Scientist: The target is vertebrate Regulator of microtubule dynamics protein 1: VFGKLTLFRRGIALSAVSYLGYEAFNLISHSAVVHASIKVEETIEQADYLYGSGETKKLYQLLIQHKTSEDAEILWRLARASRDLAQLSSTTAEEKKQLVYEALEYAKKALEKNESSFAVHKWYAICISDVGDYEGIKTKIANAYVIKEHFQKAIELNPKDATSIHLMGIWCYSFAEMPWYQSKIAAVLFATPPSSTYEEALRYFHKAEEADPNFYSKNLLLLGKTYMKLNNKKMALLWLTKAKDYPAHTEEDKQVQKEAVELLNSI

The starting nanobody, numbered sequentially, is: QLQLVESGGGLVQAGGSLRLSCTASGSAIGMGWFRQGPGKEREFVAVINVANGRTYYVDSVKGRFTISRDNAKNTLYLQMNSLKSEDTAVYYCAAQQSWSSLDFPYWGKGTRVTVSS

The two are predicted to dock like this:
Amino acid sequence: VFGKLTLFRRGIALSAVSYLGYEAFNLISHSAVVHASIKVEETIEQADYLYGSGETKKLYQLLIQHKTSEDAEILWRLARASRDLAQLSSTTAEEKKQLVYEALEYAKKALEKNESSFAVHKWYAICISDVGDYEGIKTKIANAYVIKEHFQKAIELNPKDATSIHLMGIWCYSFAEMPWYQSKIAAVLFATPPSSTYEEALRYFHKAEEADPNFYSKNLLLLGKTYMKLNNKKMALLWLTKAKDYPAHTEEDKQVQKEAVELLNSI
Amino acid sequence: QLQLVESGGGLVQAGGSLRLSCTASGSAIGMGWFRQGPGKEREFVAVINVANGRTYYVDSVKGRFTISRDNAKNTLYLQMNSLKSEDTAVYYCAAQQSWSSLDFPYWGKGTRVTVSS
Repeated sequence: VFGKLTLFRRGIALSAVSYLGYEAFNLISHSAVVHASIKVEETIEQADYLYGSGETKKLYQLLIQHKTSEDAEILWRLARASRDLAQLSSTTAEEKKQLVYEALEYAKKALEKNESSFAVHKWYAICISDVGDYEGIKTKIANAYVIKEHFQKAIELNPKDATSIHLMGIWCYSFAEMPWYQSKIAAVLFATPPSSTYEEALRYFHKAEEADPNFYSKNLLLLGKTYMKLNNKKMALLWLTKAKDYPAHTEEDKQVQKEAVELLNSI
Repeated sequence: QLQLVESGGGLVQAGGSLRLSCTASGSAIGMGWFRQGPGKEREFVAVINVANGRTYYVDSVKGRFTISRDNAKNTLYLQMNSLKSEDTAVYYCAAQQSWSSLDFPYWGKGTRVTVSS
């Protein structure tokens, strides 16, 4: 479970370049291809602005008008918007279930349209993980392998996307936490779950921090927690202190800071 | 509510054998044995898939313990051979009825096994 992914809102940069491109292409005769490209670009620019400003409902209302689009850049943003809407406290449990499955369908379509986009792979994996609350154990186990594959592909396609690397670290951490016997029981009754280690999680969390230093307070916290699991008190103190001292701008940052303080007191 | 009743525990000398039984009041998809030694946390011993008979054992009992099931009687067995003092524990039968959870929701009250040297 990846929870709320608020870190995406910090990295969005708005671009006005598409308007300059529109003016340059104002020829005597306009083609439908040129107009379609400009409209898609304008929609994406507006969506990125609404996303960065935290306008979840407005963003969804904009993008849902384009649910039949064949443009992967629109479709994965619609998957993200559907997921963000599902996570609002005002969203009912029935609405949440519907939105989570709709998000997955948009992410599947985006993948069919462009397998070379790292964002498409990232959001497909996130959306598969989200439906896990509604699936049986055998399906959840099978989906865990698919999630890993797509996070790894996202990293391959963009090795500097700290978010994809961080999510792979969380995947590793989650399976490292599974008791060994529970994995064996699952294999006998249902299916063999994947395995991972705290050492592998640690490598991904470090790689994410190296790719974009201080990009996410939770990555700092997870570095500290992973060192605790590995019985490295010195490094745990270092990284938990960095998480505690991170400038808290969001409610998630404040929760990370609180947990870091609690963990520092328990060491 | 699935009911599980263990029997067959007792006192036995090291190197000896015991067979535990667990009678279930209804059907299950998986059944297993756990044990809790003095001052220790409950630990996994063995599991069986009711439909296909696949099994898994904790390493410390492999080759010594055999889990099996009589489907007609809804009865699970644990044959324990070459018993050691460290096998001393309360042995619990556990059962799973659904495909939706890894946790075992149904447990017996346990049967005590004491291995003396």

Colleague: All structures and binding outcomes here are computed predictions, not measurements.

Scientist: The binder's Ser101 just brushes the target's Ile137 and Phe190. Should I prioritize Ser101→Thr when choosing which binders to make?

Colleague: No particular reason; predicted binding is about unchanged, so serine stays. Threonine only grazes target Ile137 and Lys140. Elsewhere, binder Arg54 replaces Asn49 in hydrogen bonding to target Val188, and binder Trp99 replaces Phe104 against target Ile185, exchanges that may balance out.

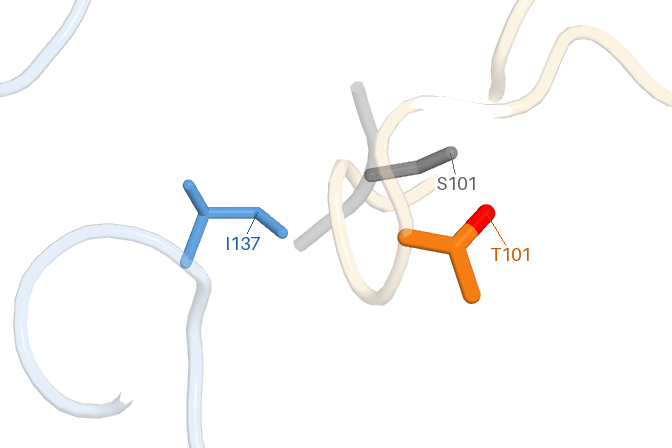
Ser101→Thr near target Ile137, with the old side chain gray, the new one orange and target residues blue. In every panel, a dashed line is a polar contact in that particular model; only those that persist from model to model count as bonds in the text.

Scientist: Binder Asn49 hydrogen bonds to the backbone of target Val188. Quick sanity check on Asn49→Trp: gain, loss, or wash?

Colleague: A large predicted loss, so we keep asparagine. The mutant cannot be placed reliably on the target. Probably the big indole neither fits the space nor reproduces the hydrogen bond.

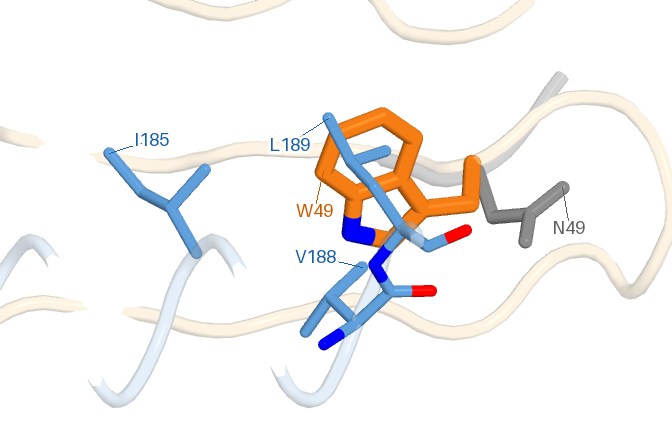
Asn49→Trp laid onto the earlier design's pose, with target Ile185, Val188 and Leu189.

Scientist: Binder Tyr56 rests against target Trp180 and Lys184. Is binding diminished in the Tyr56→Asp mutant?

Colleague: No; it is predicted to be enhanced, making this the best design so far. Aspartate still lies against Lys184 and adds a salt bridge to it, while binder Phe44 picks up Trp180. The charge pairing likely explains the gain, even though binder Lys62 now sits near that same positive lysine.

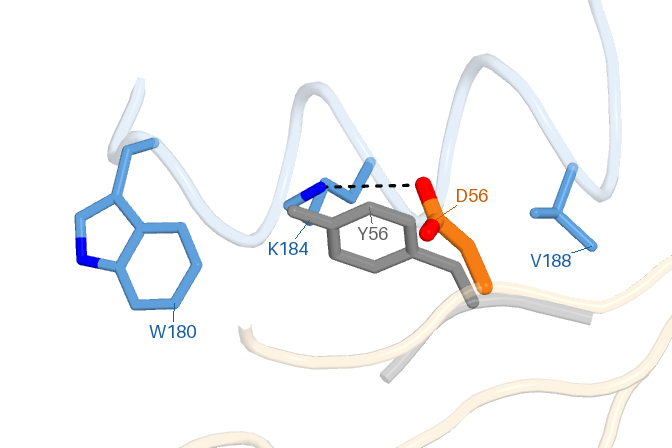
Tyr56→Asp with target Trp180, Lys184 and Val188.

Scientist: In that design, Ile48 lightly touches target Val188 and Leu189. Is the binder improved by Ile48→Leu?

Colleague: It appears not; modelled binding hardly moves, and isoleucine stays. Leucine skims the same residues, so rearranging this hydrophobic side chain seems to offer the target nothing new.

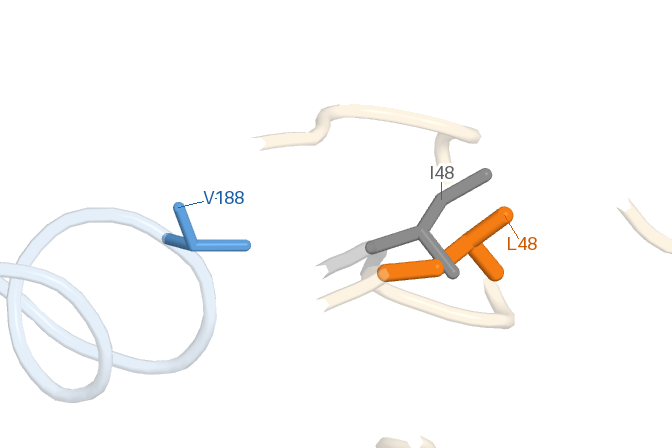
Ile48→Leu with target Val188.

Scientist: Binder Ser98 makes glancing contact with target Phe190. Does Ser98→Thr deserve priority?

Colleague: Not particularly; expected binding is similar, so we keep serine. Threonine also only grazes Phe190, and its extra methyl group presumably buries little surface.

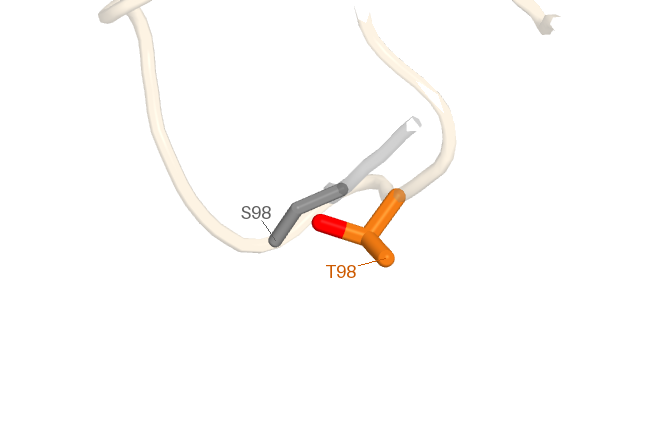
Ser98→Thr, with no target residue close enough to be drawn.

Scientist: Binder Trp99 leans on target Phe190 and forms a backbone-to-backbone hydrogen bond with target Ile137. Is Trp99→Pro a gain, a loss, or a wash?

Colleague: A predicted gain, and it joins Asp56 in the best design so far. Proline keeps the backbone bond but gives up the packing against Phe190. The contacts don't explain the improvement, though tryptophan may be awkwardly large for this loop.

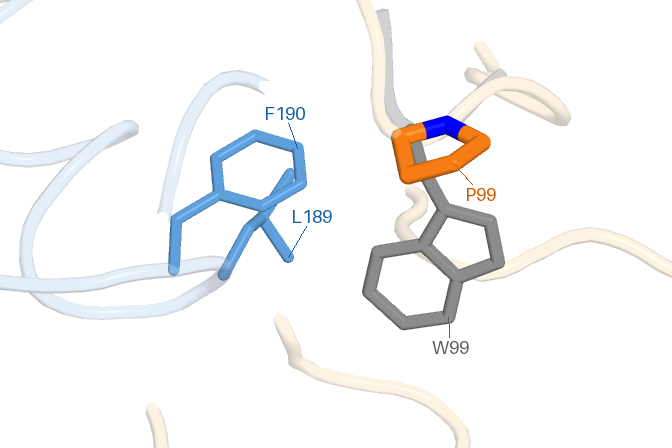
Trp99→Pro with target Leu189 and Phe190.

Scientist: Binder Asn49 now nestles against target Val188 as well as bonding to its backbone. Does Asn49→Phe diminish binding?

Colleague: Yes, sharply in the prediction, so asparagine stays. As with tryptophan, no trustworthy bound arrangement emerges. Both results suggest that this spot suits a compact hydrogen-bonding side chain much better than an aromatic ring.

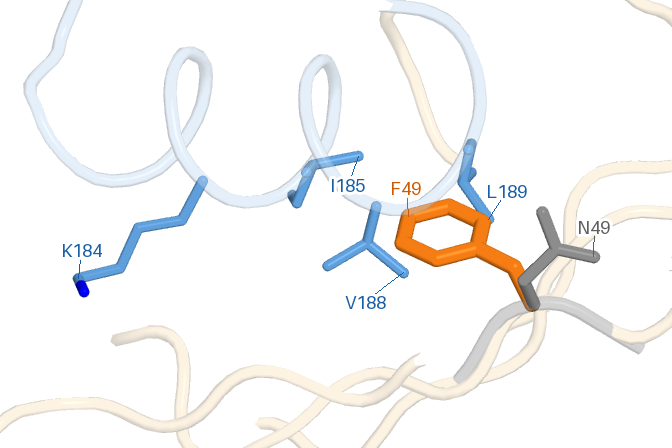
Asn49→Phe laid onto the earlier design's pose, with target Lys184, Ile185, Val188 and Leu189.

Scientist: Binder Gln96 has no consistent contact with the target at this stage. Does Gln96→Leu improve things?

Colleague: Apparently not; computed binding is much the same, and glutamine remains. Leucine does settle against target Phe190, but an added hydrophobic contact need not bring a net benefit.

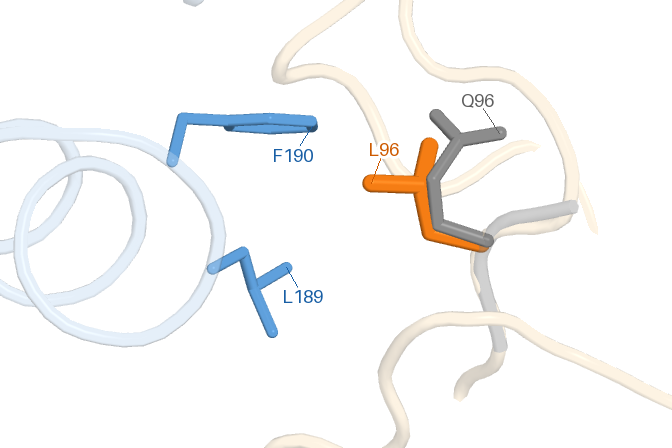
Gln96→Leu with target Leu189 and Phe190.

Scientist: Binder Thr55 scarcely reaches target Val188. Should Thr55→Val be high on my list?

Colleague: There is no real reason; predicted binding holds level, so we retain threonine. Valine's contact is equally faint, and binder Arg54 stops packing against Val188. Swapping a hydroxyl for a methyl probably matters little with so slight a contact.

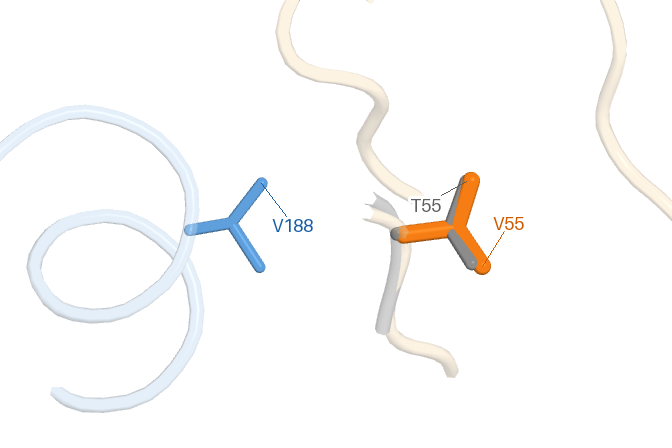
Thr55→Val with target Val188.

Scientist: Binder Ser100 skims target Gly136 and Ile137. Gain, loss, or wash for Ser100→Tyr?

Colleague: Gain, by the prediction, so the best design so far now also carries Tyr100. It lies against Glu135 and Gly136 in a target loop. Glycine leaves the backbone accessible, and a broad ring can plausibly cover surface that serine cannot reach.

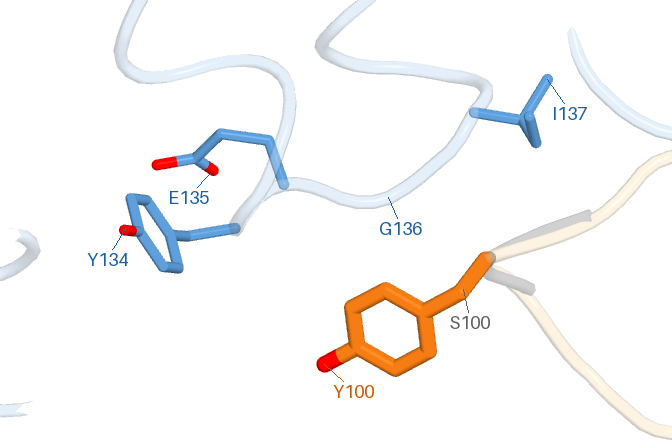
Ser100→Tyr with target Tyr134, Glu135, Gly136 and Ile137.

Scientist: Binder Gly30 only just meets target Leu189. Is binding weaker in the Gly30→Ala mutant?

Colleague: Yes, it is predicted to be far weaker, so glycine stays. Alanine presses against Leu189, but binder Val47 loses its contact there, as does Gln96, which reaches it in the best design so far. A new hydrogen bond from binder Asp103 to target Gln182 doesn't compensate. The methyl may wedge Leu189 away, or the backbone may need glycine's flexibility.

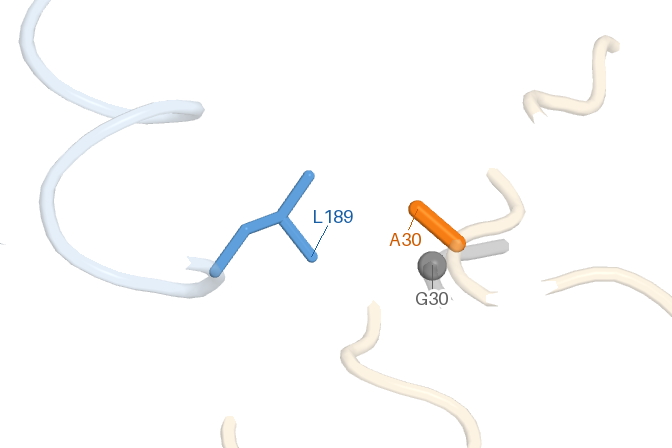
Gly30→Ala with target Leu189.

Scientist: Binder Phe104 sits against target Ile185. Is the binder improved by Phe104→Asp?

Colleague: It appears not; modelled binding worsens greatly, and we keep phenylalanine. Aspartate merely brushes target Gln182. Binder Leu102 also loses target Ala186 and Phe190, although binder Phe34 gains target Tyr181. Replacing a ring with a charge likely disrupts the hydrophobic packing along this helix.

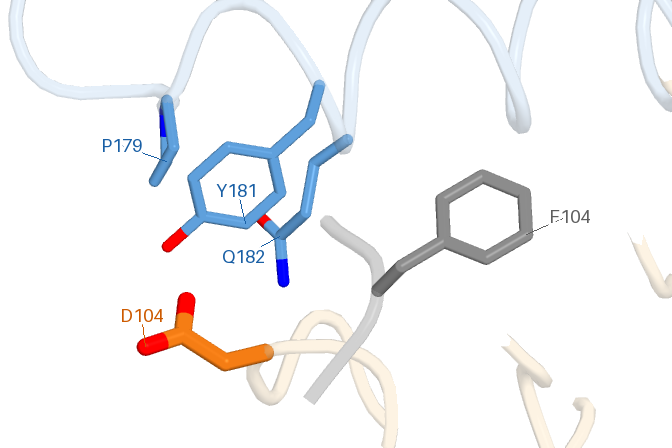
Phe104→Asp, with the old binder laid onto the new pose, beside target Pro179, Tyr181 and Gln182.

Scientist: Binder Pro99 has that backbone bond to target Ile137. Would you prioritize Pro99→Thr?

Colleague: Not especially; expected binding is about equal, so proline stays. Threonine keeps the bond and contacts target Phe190. Binder Asp103 gains a hydrogen bond to target Gln182, while binder Gln96 loses target Leu189. Since threonine does as well, the earlier gain probably owes more to removing tryptophan's bulk than to proline's rigidity.

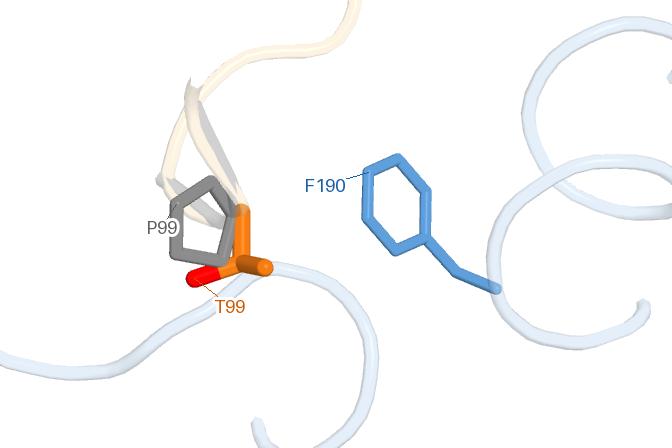
Pro99→Thr with target Phe190.

Scientist: Binder Arg54 grazes target Ala187 and Val188. Quick check on Arg54→Met: gain, loss, or wash?

Colleague: A predicted wash, so arginine remains. Methionine fits more closely against Val188, but the contact may be too peripheral to matter.

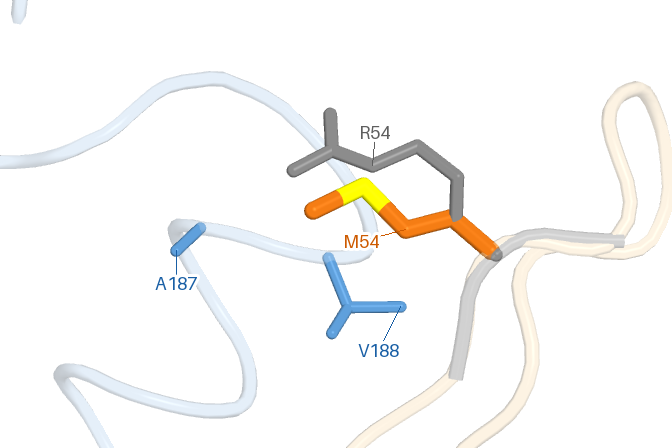
Arg54→Met with target Ala187 and Val188.

Scientist: Which design is best overall?

Colleague: The one with Tyr56→Asp + Trp99→Pro + Ser100→Tyr, predicted to bind far better than the start: QLQLVESGGGLVQAGGSLRLSCTASGSAIGMGWFRQGPGKEREFVAVINVANGRTDYVDSVKGRFTISRDNAKNTLYLQMNSLKSEDTAVYYCAAQQSPYSLDFPYWGKGTRVTVSS

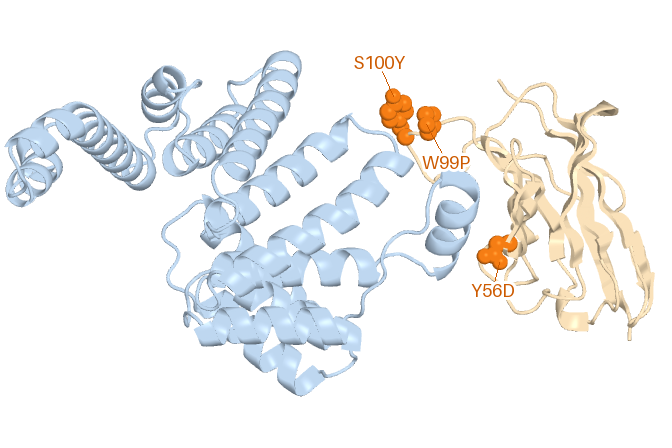
The whole final complex, with the target pale blue, the binder pale orange and the side chains that differ from the start as orange spheres.

Scientist: So what does this target want from a binder?

Colleague: The predictions favor hydrophobic cover for the target's helical stretch from Trp180 to Phe190. In the confidently modelled final interface, binder Ile29, Phe44, Val47, Val58, Leu102 and Phe104 supply it, though only Phe104 is probed by mutation here.

Around that patch, they favor a binder with a compact hydrogen-bonding residue at 49 for target Val188, an acidic one at 56 for target Lys184, a modestly sized one at 99 whose backbone pairs with target Ile137, and an aromatic one at 100 against target Glu135 and Gly136. The mutations at binder positions 48, 54, 55, 96, 98 and 101 make little predicted difference. The things to avoid appear to be aromatic rings at 49, tryptophan at 99, a negative charge at 104, and even one added methyl at Gly30.